Designing a Helical Minibinder Against a DUF985 Domain: A Worked Example

The target is a DUF985 domain-containing protein, named for a domain of unknown function; the sequence shown may be only one domain of it. Everything reported here, structures and changes in binding alike, is computed, not measured at the bench, and whether any of these designs truly binds is unknown.

Target sequence: MSSSPLTAKQVIAALNLTPHPEKGFYIETFRDSNGISTSTSTTTTGDETSTSDNTRPHSTCIYYLLEGESGLSHWHRVLDAVEVWHYYAGAPLKLSLAWDDGTPVRDVVLGQDLMAGERPQVVVQRGEWQHAQSLGDWTLVGCTVAPAFVFESFQMAKEGWEPNGAGKETE

The site combines three kinds of surface. Target residues F151, F154 and M156 form a greasy patch, with Y26 nearby. Target P19, H20, P21 and E22 lie in a loop at one side. Charge comes from E152, E28 and R31, with D53 and N54 in another loop.

The binder is a 68-residue minibinder with three helices.

Starting binder sequence: DRARVQRALENILLFLRSWFKQDGFDEADARAWFKQQYANARRSSSAAVDREADRIFDEEIAILRAQQ

A model of the two together, with the target as the first chain:
Amino acid sequence: MSSSPLTAKQVIAALNLTPHPEKGFYIETFRDSNGISTSTSTTTTGDETSTSDNTRPHSTCIYYLLEGESGLSHWHRVLDAVEVWHYYAGAPLKLSLAWDDGTPVRDVVLGQDLMAGERPQVVVQRGEWQHAQSLGDWTLVGCTVAPAFVFESFQMAKEGWEPNGAGKETE
Amino acid sequence: DRARVQRALENILLFLRSWFKQDGFDEADARAWFKQQYANARRSSSAAVDREADRIFDEEIAILRAQQ
């Protein structure tokens, strides 16, 4: 069996990834059918089923592939859910995190080289701003969001925006 | 509920606009993505929602192309 390095195109095809508007490619592989109900009142009429559908699934998961040639995405955040990035394959990826409160941007490198300070798992807190860049040809990660990702809780920064504290280095 | 869907749509459109400005924008891929996100926000995959998504997408793309 030939052992060749995978290309980004081969990974995209194998996992059936589709383009992601923040750059890169992704697919949602999991959206929990169970969730935490936020249903309010249930009104009974001639039809016994008048419950509003405010259930938020427990979590979602995606595969996400980013190529180094894609450049930087816009800063974005999820206001009410925690996101965990898991490194799977490819080059390391720099994930930048910020609070837009004057504290410096925090850079973490997702990767397998623990001795170089890379970490295969990084947690992004509720409301924490983020953007990412692959440090080579491509990086494949998994992203879980709990409770499930919904766009009404999403914010994307305007083009050119930088968080208050950008350009400072953390120790 | 209508406010929630509207807020989701505003963010979905911001993503689309960001994508449109990037090299390699593919309208068919963007349309498929948009339709899925809109269906998620509407919590429905009905044919009516699907047609509504196409209409909204077409209007937005026309605006973006006119601004180039």

In the starting model, helix 1 does most of the work. Binder R4 forms a salt bridge with target E152, and R7 and A8 lie against the same residue. N11, I12 and F15 cover the greasy patch, while W19 rests on P19 and P21. The side chain of Q22, in the loop after helix 1, hydrogen-bonds to the backbone of P21. From helix 2, W33 reaches P21, Y26 and F151, and Q37 reaches F151. R43, in the loop after helix 2, forms a second salt bridge with E152.

1. The first trial makes two replacements in the loop between helices 1 and 2, G24T and D26E. Neither old residue has a steady contact with the target. The modelled interface improves, and the pair becomes the running best. T24 now rests on target P19, E26 still touches nothing, and the side chain of Q22 gains a hydrogen bond to the backbone of target E22. Threonine probably helps by offering a side chain where glycine has none, though the two replacements were not separated.

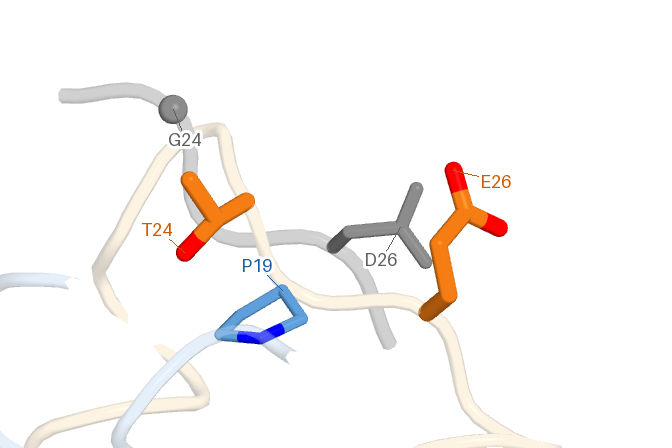
Close-up of G24T and D26E near target P19, with the old side chains gray, the new ones orange and the target's residues blue. These views use one predicted model apiece and draw its polar contacts as dashes; the discussion ignores those that don't recur across predictions.

2. This trial combines I12V, T24A and R43A. In the running best, I12 covers target F151, T24 touches P19, and R43 bridges to E152 while its side chain hydrogen-bonds to the backbone of D53 and N54. The trio is predicted to be severely damaging, and the running best stands. V12 keeps its contact with F151, but A24 and A43 have none, and Q22 loses its bond to E22. The loss of R43's positive charge beside an acidic residue is a likely contributor, but the trial cannot apportion blame.

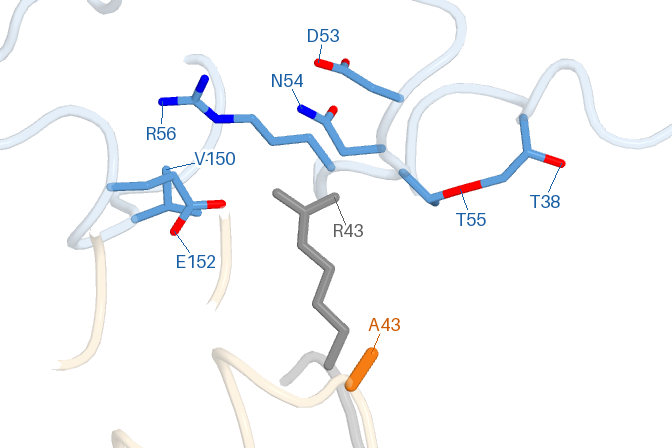
Close-up of R43A, with target residues including D53, N54 and E152.

3. F15N tests the middle of helix 1, where F15 packs against target H20, P21, E22, F151, F154 and M156. The prediction barely moves, so the running best is kept. N15 still touches P21, F151 and F154. Elsewhere, S18 reaches M156, D29 reaches P19 and Q37 hydrogen-bonds to Y26, while the hydrogen bonds from Q22 to E22 and from W33 to Y26 disappear. These gains may offset the loss of a large aromatic ring from a greasy patch.

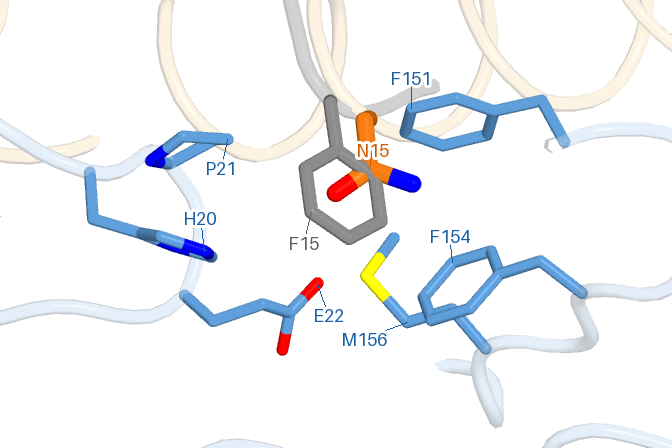
Close-up of F15N, with target residues H20, P21, E22, F151, F154 and M156.

4. A8L enlarges a small helix 1 residue that sits against target F151 and E152. The modelled interaction gets much weaker, and the running best remains. L8 touches E152 but no longer F151, and the whole binder shifts. R4 loses its packing on E152, and N11 gives up its hydrogen bond to the backbone of F151 for one to M156. The likely reason is size: leucine appears too bulky for this close-fitting spot.

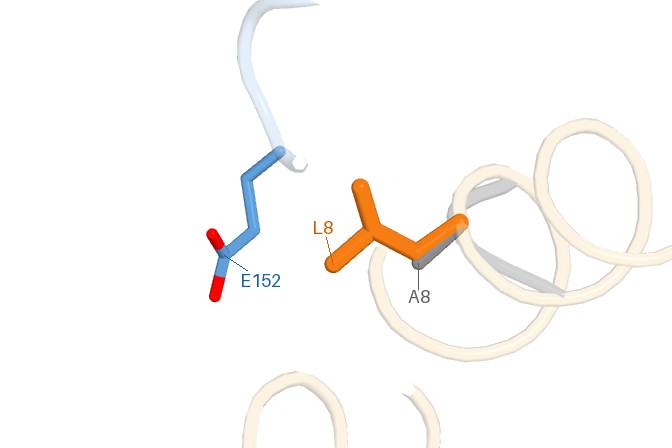
Close-up of A8L beside target E152, with the old binder laid onto the new pose.

5. A8G and S18A, both in helix 1, are tried together. A8 packs on target F151 and E152, and S18 hydrogen-bonds to E22. The pair comes out behind in the prediction and is not carried forward. G8 only grazes F151 and E152, and A18 only grazes P21, with no hydrogen bond. Both replacements remove contact, so either or both could be responsible.

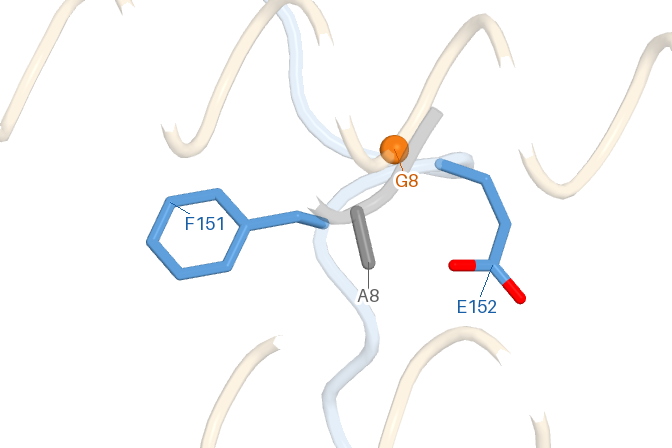
Close-up of A8G, with target residues F151 and E152.

6. R7E reverses the charge of a helix 1 residue that packs on target E152. It is predicted to diminish binding, and the running best stays in place. E7 makes only marginal contact with E152, and R43 no longer packs on D53. Two negative charges near each other would be expected to repel, which fits the result.

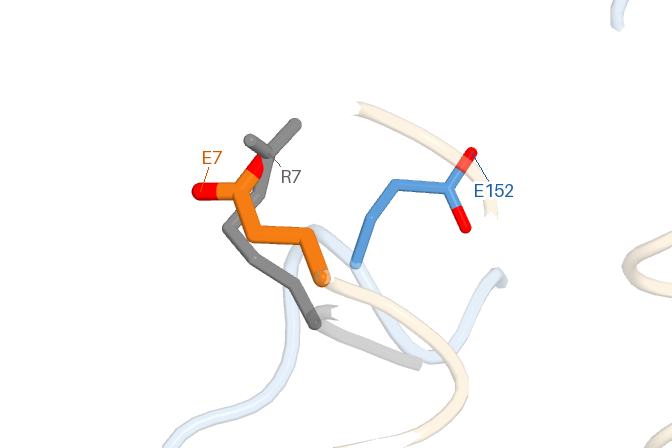
Close-up of R7E beside target E152.

7. Q22W replaces a loop residue whose side chain hydrogen-bonds to the backbone of target P21 and E22. The modelled interface deteriorates, leaving the running best unchanged. W22 finds no steady contact with the target. Its large, mostly nonpolar side chain evidently does not take over the polar role of glutamine.

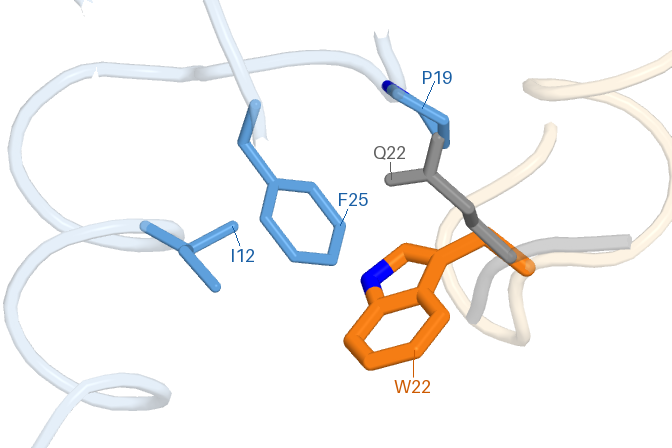
Close-up of Q22W, with target residues I12, P19 and F25 and the old binder laid onto the new pose.

8. Three replacements arrive together: A8V, F15H and W33I. The old residues all serve the central site: A8 on target F151 and E152, F15 across the greasy patch and the H20–E22 loop, and W33 on P21 and F151 with a hydrogen bond to Y26. The set is predicted to cost a great deal of binding, and the running best is retained. The model no longer places the binder reliably, so no new contacts can be read. Losing two aromatic side chains at once may matter, but the three effects cannot be separated.

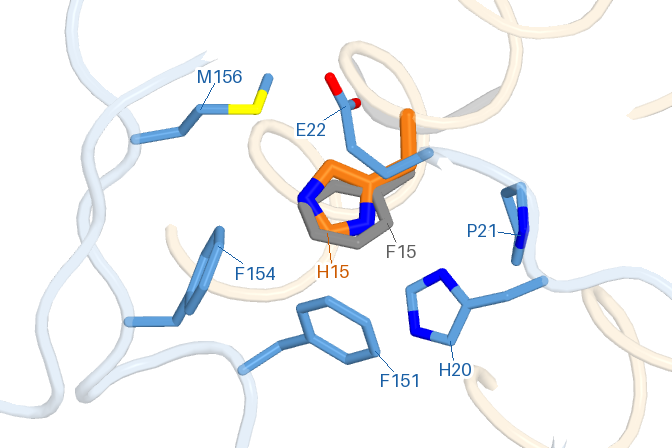
Close-up of F15H laid onto the earlier pose, with target residues H20, P21, E22, F151, F154 and M156.

9. F15M returns to position 15, where F15 still packs on target H20, P21, E22, F151, F154 and M156. This single replacement comes out ahead in the prediction and becomes the running best. M15 keeps P21, E22, F151 and F154. D29 now touches P19 and Q37 hydrogen-bonds to Y26, while N11 loses F154 and Q22 loses its bond to E22. Methionine is nonpolar and flexible, which may suit this patch, but the mixed contact changes do not fully explain the gain.

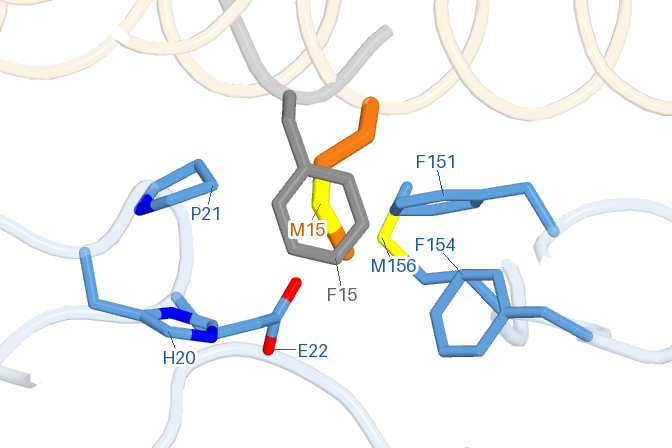
Close-up of F15M, with target residues H20, P21, E22, F151, F154 and M156.

10. D29E and N40R both alter helix 2. D29 touches target P19, and N40 packs on R31. Together they are predicted to be tolerated, with no real change, so the running best stays as it was. E29 keeps P19. R40 forms a salt bridge with E28 but also sits near the like-charged R31. The pose shifts, and both W33's packing on Y26 and Q37's hydrogen bond to Y26 are lost. New attraction may be balanced by these losses.

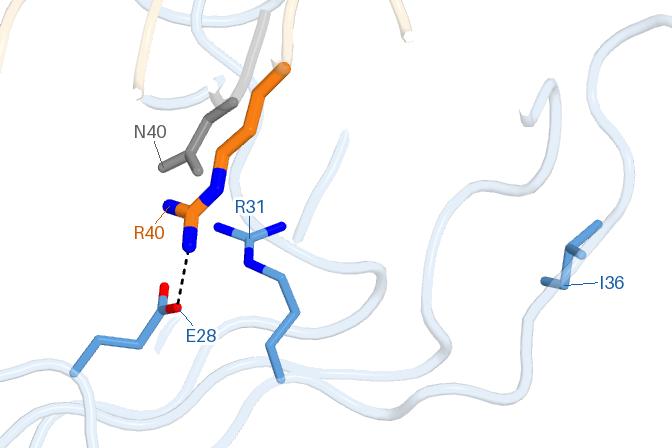
Close-up of N40R, with target residues E28, R31 and I36.

11. R4Q removes the charge from a helix 1 residue that packs on target E152 and forms a salt bridge with it. The modelled interaction gets weaker, and the running best holds. Q4 has only slight contact with E152, although N11 regains packing on F154. Neutral glutamine cannot form a salt bridge, the simplest explanation for the loss.

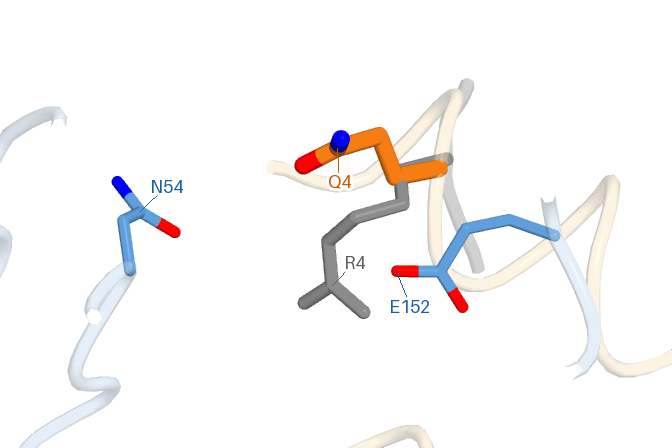
Close-up of R4Q, with target residues N54 and E152.

12. D1N, D29E and I61M are spread across the binder. D1 lightly touches target N54, D29 packs on P19, and I61 in helix 3 has no steady contact. The combination is predicted to be damaging and is set aside. N1 grazes E48 instead, E29 keeps P19, and M61 remains out of contact. Q37 loses its hydrogen bond to Y26, but these small changes do not clearly explain the result.

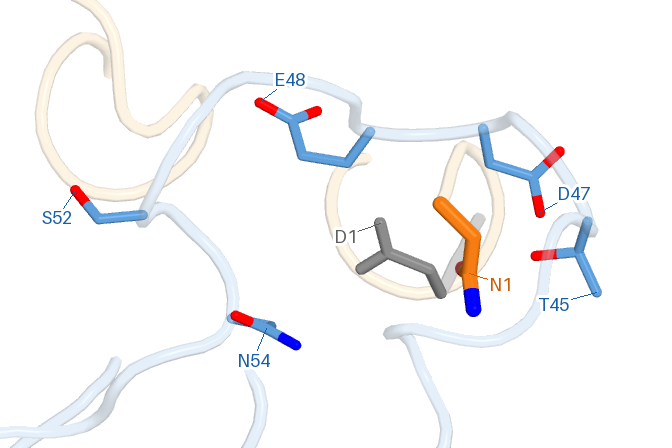
Close-up of D1N, with target residues including D47, E48 and N54.

13. D29E appears again, now with A48E in helix 3. D29 packs on target P19, and A48 touches nothing. The modelled interface deteriorates sharply, and the running best is kept. Neither E29 nor E48 has a steady contact, and the pose shifts. Q37 loses its hydrogen bond to Y26, and R43 loses those to the backbone of D53 and T55. The lost contacts fit the decline, but which replacement causes the shift is unclear.

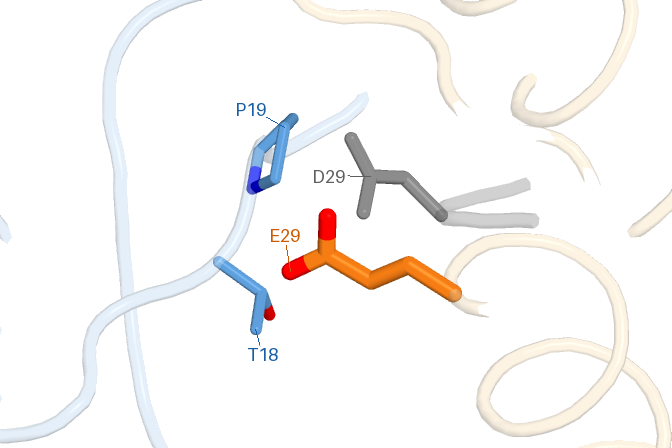
Close-up of D29E, with target residues T18 and P19.

14. This trial joins R7Y, S18N and R43M. R7 packs on target E152, S18 lightly touches H74 and M156, and R43 bridges to E152 while hydrogen-bonding to the backbone of D53, N54 and T55. The trio falls far behind in the prediction, so the running best is unchanged. No dependable placement emerges, and new contacts cannot be described. Removing two positive charges near E152 is a plausible cause, though not an isolated one.

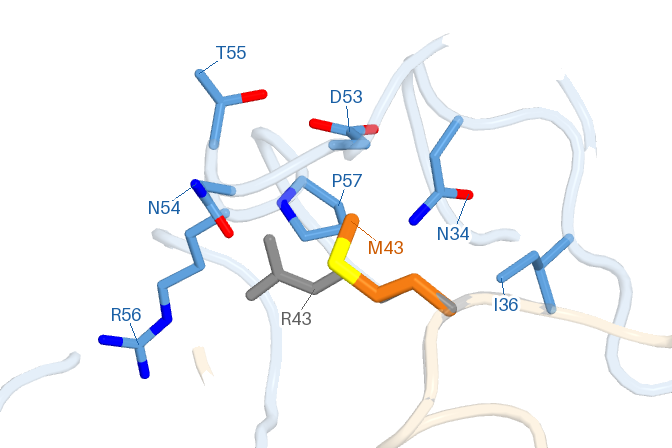
Close-up of R43M laid onto the earlier pose, with target residues including D53, N54 and T55.

15. Q22F and Q37Y replace two glutamines. The side chain of Q22 hydrogen-bonds to the backbone of target P21; Q37 hydrogen-bonds to Y26 and packs on F151. The pair is predicted to diminish binding heavily, and the running best survives. The model again gives no trustworthy placement. Phenylalanine cannot hydrogen-bond through its side chain, which may contribute, but the effect of Q37Y is unknown.

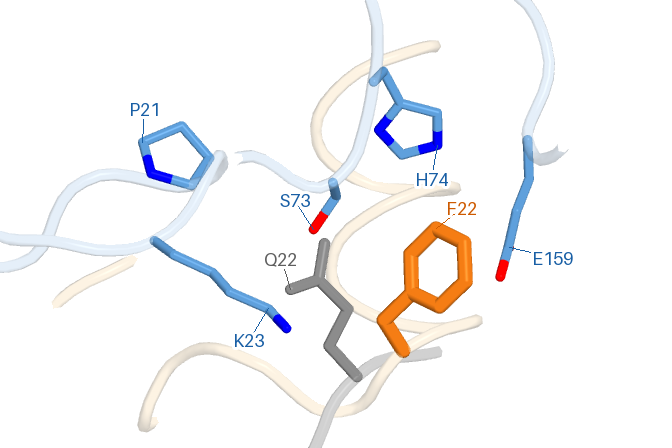
Close-up of Q22F laid onto the earlier pose, with target residues including P21, K23 and H74.

16. R17K, S18L and N40R are made together. R17 has no steady contact, S18 lightly touches target H74 and M156, and N40 packs on R31. The trio is predicted to boost binding and becomes the running best. K17 still touches nothing, L18 packs on M156, and R40 forms a salt bridge with E28 despite its closeness to R31. N11 regains F154, Q22 regains its bond to the backbone of E22, and W19 gains a backbone-to-backbone hydrogen bond with P21. Contacts from D29 to P19 and from W33 and Q37 to Y26 are lost. Leucine's nonpolar bulk beside M156 is a likely help, but the shares are not separable.

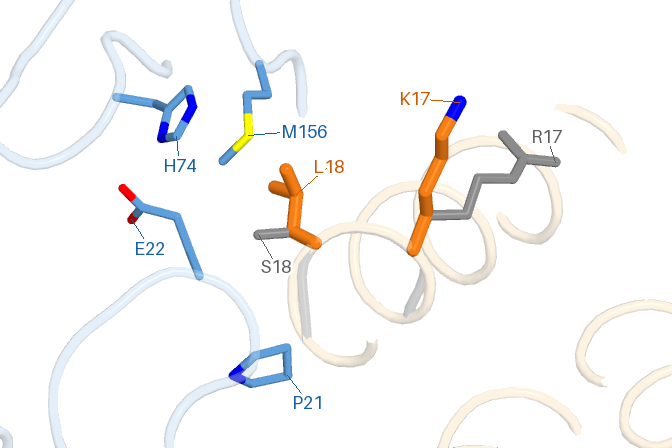
Close-up of S18L and R17K, with target residues P21, E22, H74 and M156 and the old binder laid onto the new pose.

The last running best is the overall best. It carries F15M, R17K, S18L, G24T, D26E and N40R, and its predicted binding is far better than that of the starting design.

Final binder sequence: DRARVQRALENILLMLKLWFKQDTFEEADARAWFKQQYARARRSSSAAVDREADRIFDEEIAILRAQQ

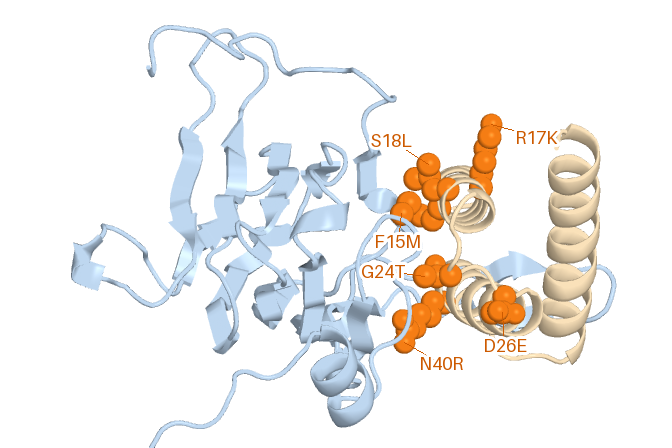
The whole final complex, with the target pale blue, the binder pale orange and the side chains that differ from the start shown as orange spheres.

What this target wants from a binder, as far as the predictions go, is a first helix that is positively charged at one end and greasy further along. Near target E152, they favor arginine at 4 and 7; losing or reversing the charge there is unfavorable when tested alone. R43 appears to help too, although both of its replacements came in groups.

Position 8 favors alanine. Leucine alone is much worse, and glycine and valine appear only in losing combinations. Over F151, F154 and M156, position 15 favors methionine, while asparagine roughly matches phenylalanine, so a ring is not essential there. Leucine at 18 looks promising beside M156, but was never tested alone. N11 and W19 keep contacts throughout the successful designs and were never replaced.

At position 22, the predictions favor glutamine, whose side chain can reach the backbone of the P21–E22 loop; tryptophan alone is worse. Threonine at 24 appears useful against P19, and arginine at 40 may pair with E28, but both rest on grouped trials. W33 and Q37 are best left alone until tested singly. The main things to avoid are negative charge near E152, excess bulk at position 8 and large, mostly nonpolar side chains at position 22.